# A nanobody against a HigA family antidote protein

A proline near the end of a helix marks this site, with an arginine just before it, a leucine just after and a pair of glutamates one turn back. It belongs to a HigA family addiction module antidote protein from Maricaulaceae, and the sequence used may be a single domain. All structures here were computed, and every effect on binding is a judgement from how a prediction model rated the interface, with nothing measured.

Target sequence: MTHIPATDGMIGLLVHPGEYLKEEYLRPLGLKNRHVADALKISASNLSRFLAGKQAVSIELAVRLGKAFGTSAQFWLNLQQAYDIASLRQSRWAEIEAEVDSVTS

Starting nanobody (VHH): QVQLVETGGGLVQAGGSLRLSCVASGGTSSIKVMGWFRQAPGKERDFVAGIKLSNGNTYYQDSVKGRFTISRDNAKNTVYLQMNSLKPEDTAVYYCKAYVRLGYGSREYYEVWGRGTLVTVSS

Predicted complex (target, then binder):
Amino acid sequence: MTHIPATDGMIGLLVHPGEYLKEEYLRPLGLKNRHVADALKISASNLSRFLAGKQAVSIELAVRLGKAFGTSAQFWLNLQQAYDIASLRQSRWAEIEAEVDSVTS
Amino acid sequence: QVQLVETGGGLVQAGGSLRLSCVASGGTSSIKVMGWFRQAPGKERDFVAGIKLSNGNTYYQDSVKGRFTISRDNAKNTVYLQMNSLKPEDTAVYYCKAYVRLGYGSREYYEVWGRGTLVTVSS
């Protein structure tokens, strides 16, 4: 059985990047939300909405997160894309495919 | 169960240095993060430094950046806090913490704290 990587292998697990930040960085490190918002140079309100899953990772936010937590910006954008793909698979993915015609052969 | 033992605290003059050690034992392969916190009299316990064991990335509170360094040895069971350019405001009990995930894919965890080691910085 092939093991699927966490970013690509979250099949059946719908995890918003904000929840990922909370559970993989803030909680383990014991960081307070106010401290994190200050480090990211964003408002506490914006951080709170992101952690609650109510805001997507913008390119700018991805850059801030990458610098603050020692990742690439692309890492956070990949998490957002994985979340969006998983969400679509649970709603309209098959419907969209069924309505689109191939332009090949 | 994970257990933590801190050593290295003591009395030092301002400008001096100390190195704190935290030795982890018991079930250590499940530890995801280790870090240092401190509590001065009458204050809340505050984050000082942390290391994420999966990638070795380190994190610091602003007030200690450039003066304190968290590191681990090759065995991954010991974490150090090198404290340089110490100031009287660094006086506190320093605690080691481990964040332990309860299983592969689990969202459940527990935290382990050491007993603490007193650091006193005199002027």

Numbering runs sequentially along each chain, without an antibody scheme. Every swap was made in the nanobody, on the best design so far.

## CDR3 and the end of the helix

The first design carried K97M, at a CDR3 lysine that only grazed the target's Arg27, Pro28, Leu29 and Gly30. With this swap, binding was predicted to be poorer than at the start. The model could not place the variant with confidence. Methionine keeps the length but drops the charged tip, so even that faint polar approach may have mattered.

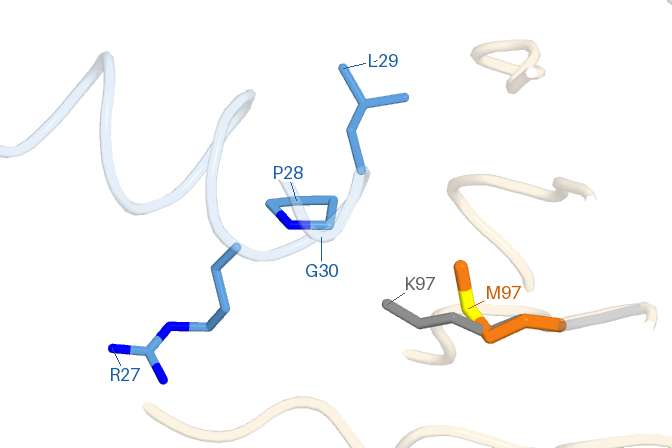
K97M laid onto the earlier pose, with the old side chain in gray, the new one in orange and the target's Arg27 to Gly30 in blue. The close-ups each come from a single predicted structure, whose polar contacts are dashed; the text counts only contacts that most of the models share.

Y104N replaced a CDR3 tyrosine that had no lasting contact with the target. It made for a worse predicted binder. No reliable pose emerged, and the contacts do not explain the loss.

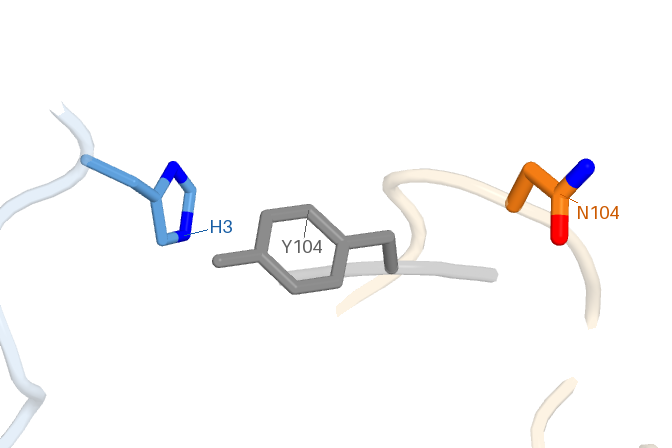
Y104N laid onto the earlier pose, with the target's His3.

K97N returned to the lysine skimming the target's Arg27 to Gly30. This design was computed to be a looser binder than the starting one, and its placement was uncertain. Asparagine can donate hydrogen bonds, but it is short and neutral, which suggested that polarity alone was not enough here.

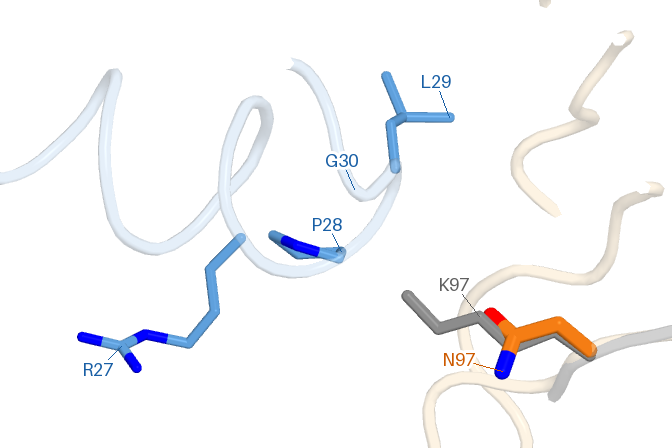
K97N laid onto the earlier pose, beside the target's Arg27 to Gly30.

## The hydrophobic patch and its acidic flank

Y59I changed a CDR2 tyrosine that lay against the target's Leu29 and Phe69 and hydrogen-bonded to the Phe69 backbone. Once it was made, binding was expected to be poorer. The complex was not confidently modelled. Isoleucine is hydrophobic, but it has neither the ring's reach nor a hydroxyl, and probably could not do both jobs.

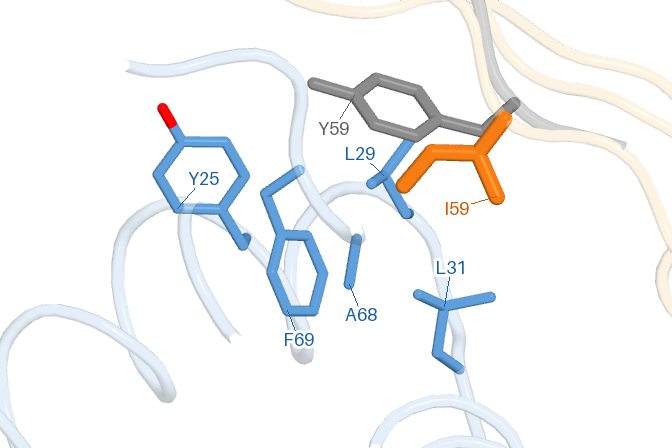
Y59I laid onto the earlier pose, with the target's Tyr25, Leu29, Leu31, Ala68 and Phe69.

The next design combined V33F and Y104G. Val33 in CDR1 rested on the target's Pro28 and Leu29, while Tyr104 had no steady partner. The pair made for a worse binder in the prediction, with no trustworthy pose. Phenylalanine may have crowded the site, or glycine loosened CDR3; the effects could not be separated.

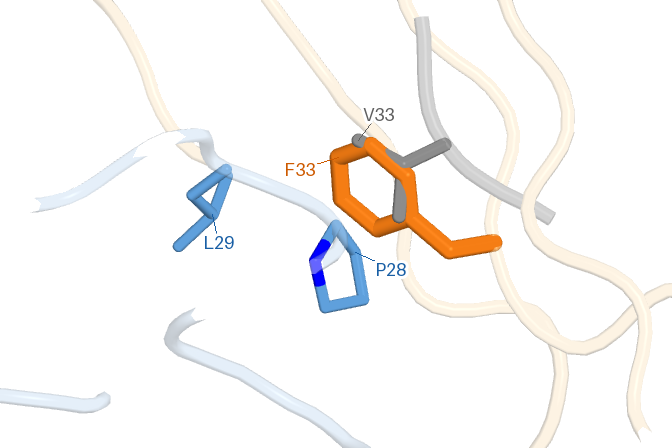
V33F beside the target's Pro28 and Leu29.

R107D reversed the charge of a CDR3 arginine that formed a salt bridge with the target's Glu19. The variant was predicted to be a looser binder than the starting design, which remained the best so far. It found no dependable placement, plausibly because aspartate brought negative charge toward an acidic surface.

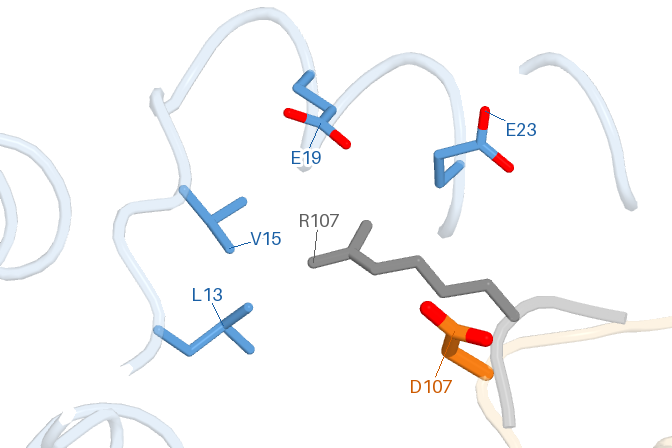
R107D laid onto the earlier pose, with the target's Leu13, Val15, Glu19 and Glu23.

K52F altered a CDR2 lysine that hydrogen-bonded to the backbone of the target's Glu24 and leaned on Tyr25. With it, binding was expected to be far better, and this became the best design so far. The phenylalanine gave up the hydrogen bond but covered the target's Tyr25, Pro28 and Leu29, and the nanobody's framework Phe47 gained a contact with Leu29. Burying this nonpolar patch under a ring was apparently worth more than an exposed polar bond.

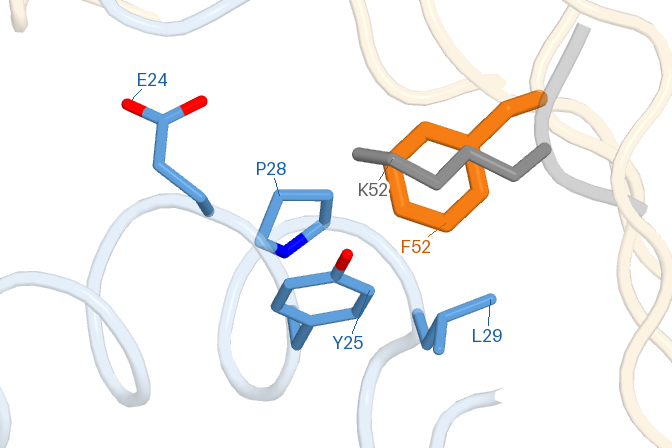
K52F with the target's Glu24, Tyr25, Pro28 and Leu29.

F52R then exchanged that ring, lying over the target's Tyr25, Pro28 and Leu29, for arginine. This made for a far worse predicted binder, so Phe52 stayed. No pose was convincing. Like the original lysine, a flexible, charged side chain seemed a poor cover for the patch.

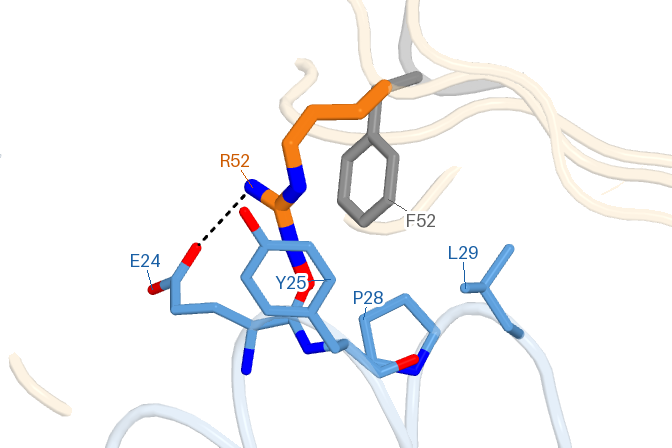
F52R with the target's Glu24, Tyr25, Pro28 and Leu29.

## CDR3 around the target's Arg27 and Pro28

G105S and E108S came together, at CDR3 positions that did not steadily touch the target. The design was modelled as a tighter binder than the best so far, and both swaps were carried forward. Neither serine made a lasting contact, so the interface offered no explanation, and neither swap can be credited alone.

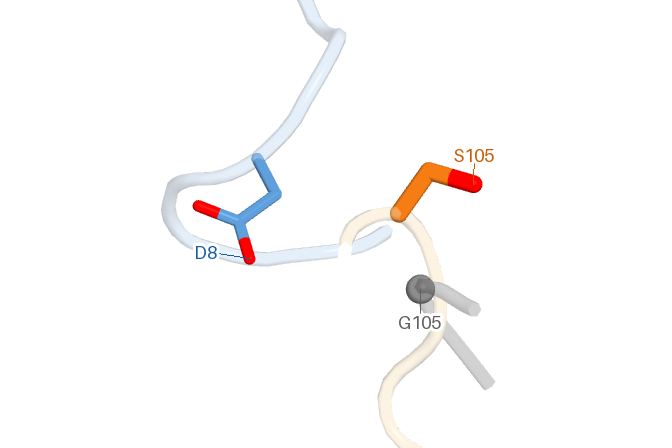
G105S with the target's Asp8.

K97R came next, at a lysine that by now hydrogen-bonded to the backbone of the target's Pro28. With arginine there, binding was expected to be better, and this became the best design so far. The new side chain bonded to the backbones of both Arg27 and Pro28. Carbonyls at the end of a helix often lack partners, and a broad guanidinium can span neighbouring ones. A need for a long, positively charged donor would also account for methionine and asparagine.

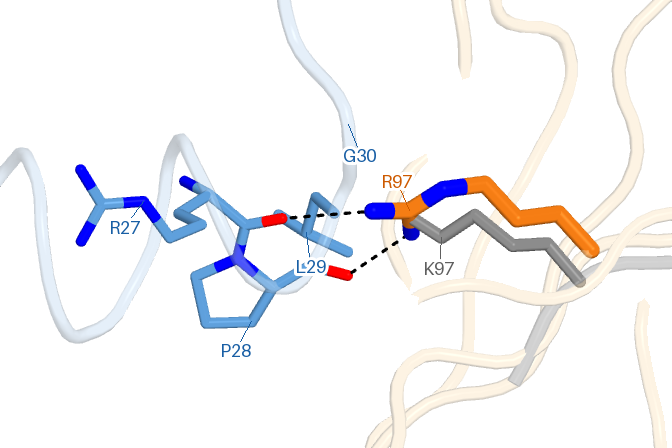
K97R beside the target's Arg27 to Gly30.

R97I and R107L replaced the arginine holding the target's Arg27 and Pro28 backbones, along with Arg107, which no longer had a steady partner. Together they made for a far worse modelled binder, whose position was unresolved. Losing the backbone hydrogen bonds is the likelier cause, though neither swap was tried alone.

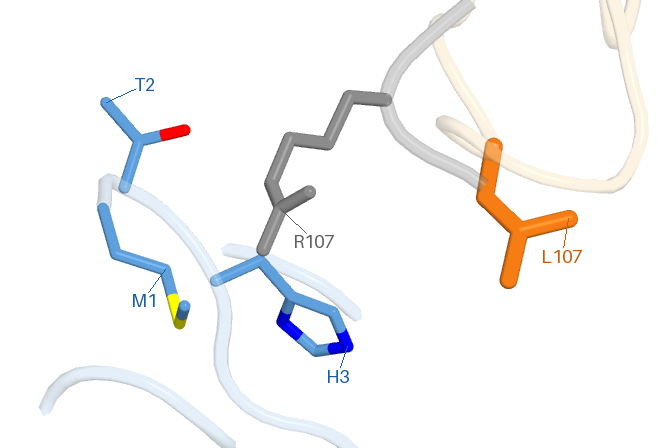
R107L laid onto the earlier pose, with the target's Met1, Thr2 and His3.

Y99R changed a CDR3 tyrosine that sat against the target's Arg27 and Pro28. This variant was predicted to be far looser than the best design so far, and could not be docked with confidence. The swap probably removed a flat face suited to proline while putting positive charge near both the target's Arg27 and the nanobody's Arg97.

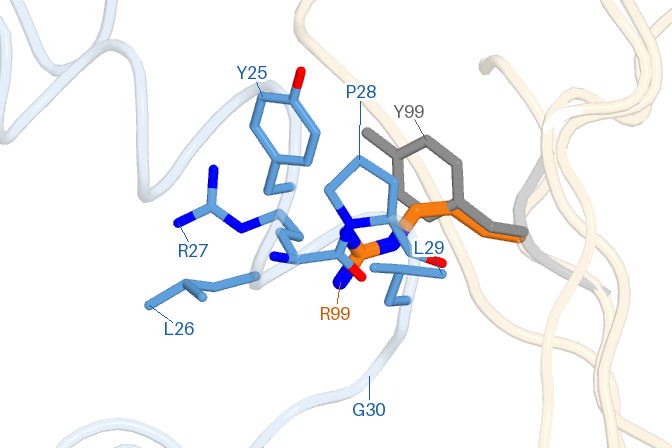
Y99R laid onto the earlier pose, with the target's Tyr25 to Gly30.

Y109K replaced another CDR3 tyrosine, which lay along the target's Arg27 and hydrogen-bonded to it. With this swap, binding was expected to be comparable, and Tyr109 was kept. The lysine still rested against Arg27, with a backbone hydrogen bond to it, and added a salt bridge to the target's Glu23. It also brought like charge close to Arg27, so gain and cost may have cancelled.

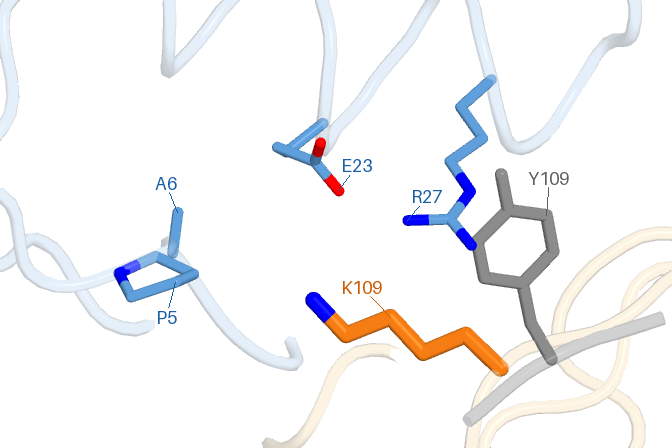
Y109K with the target's Pro5, Ala6, Glu23 and Arg27.

## Pro28, Leu29 and the neighbouring glutamates

F52W enlarged the CDR2 ring, which at this stage touched the target's Pro28 and Leu29. It made for a worse predicted binder. Tryptophan met Tyr25 and Leu29 but lost the proline, suggesting that the fit of the ring mattered as well as its hydrophobicity.

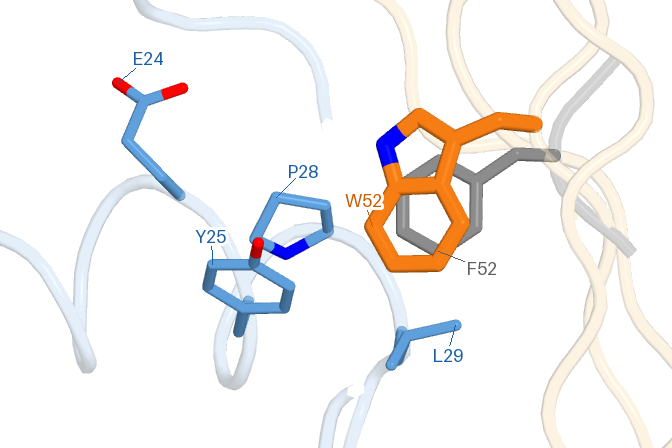
F52W with the target's Glu24, Tyr25, Pro28 and Leu29.

V33L was paired with R101L. Val33 contacted the target's Pro28 and Leu29, while Arg101 in CDR3 made a salt bridge with Glu24 and a hydrogen bond to the Glu23 backbone. The design was computed to be far looser than the best so far, and no credible pose emerged. Leucine cannot make the arginine's polar bonds, and extra bulk at position 33 may have added to the loss.

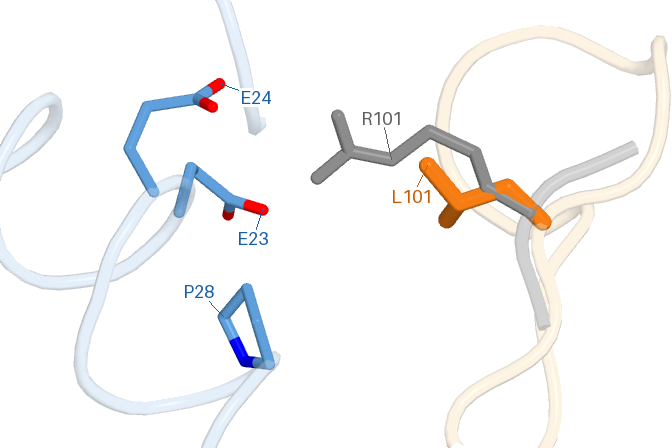
R101L laid onto the earlier pose, with the target's Glu23, Glu24 and Pro28.

F52R and R101S together replaced the ring on the target's Pro28 and Leu29 and the arginine engaging its Glu23 and Glu24. With both made, binding was expected to be poorer. Arg52 hydrogen-bonded to the Glu24 backbone, as the original lysine had, Ser101 found no steady partner, and the nanobody's Tyr59 lost its bond to the target's Phe69 backbone. The predicted loss was milder than with F52R alone, but the parent design differed, so the serine cannot be called a rescue.

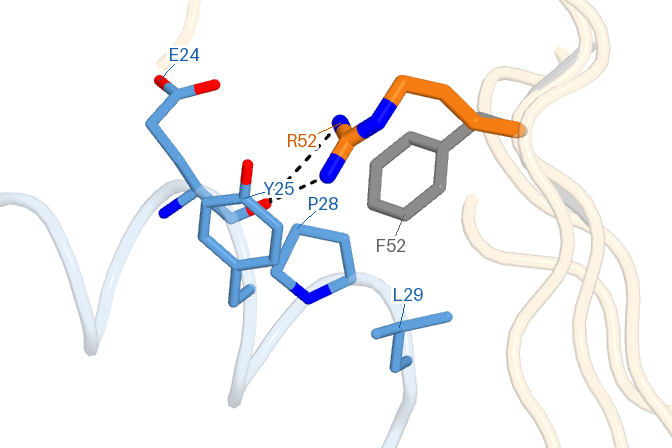
F52R with the target's Glu24, Tyr25, Pro28 and Leu29.

## What the target wants

The best design overall carried K52F, K97R, G105S and E108S. It was predicted to bind far better than the starting nanobody, with moderate confidence in the modelled interface.

Final nanobody: QVQLVETGGGLVQAGGSLRLSCVASGGTSSIKVMGWFRQAPGKERDFVAGIFLSNGNTYYQDSVKGRFTISRDNAKNTVYLQMNSLKPEDTAVYYCRAYVRLGYSSRSYYEVWGRGTLVTVSS

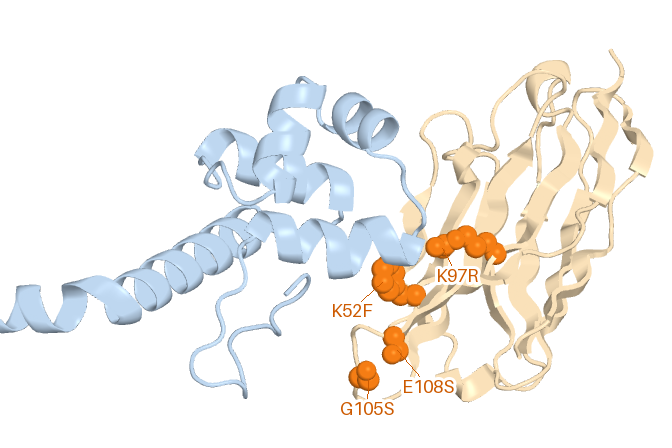
The final complex, with the target in pale blue, the nanobody in pale orange and the side chains that differ from the start as orange spheres.

The predictions favor a close-fitting nonpolar cover for the target's Pro28 and Leu29. On the nanobody, that means phenylalanine at 52, tyrosine at 99 against Arg27 and Pro28, and tyrosine at 59 reaching Tyr25, Leu29 and Phe69. Val33 completes the cover, and larger residues there fared worse, though only in paired swaps. The framework also contributes, untested by swaps: Phe47 meets the target's Leu29 and Leu31, Phe37 its Gly30, and Glu44 its Arg34.

Around this core, the predictions favor long, positively charged donors: Arg97 for the backbone at the helix end and, on evidence from paired swaps only, Arg101 for the target's Glu23 and Glu24. Position 109 accepts tyrosine or lysine, and the serines at 105 and 108 help as a pair for reasons the contacts do not show. The predictions argue against a positive charge or an oversized ring at 52, arginine at 99, isoleucine at 59, neutral residues at 97, aspartate at 107, and assuming that Tyr104 is expendable because it makes no steady contact.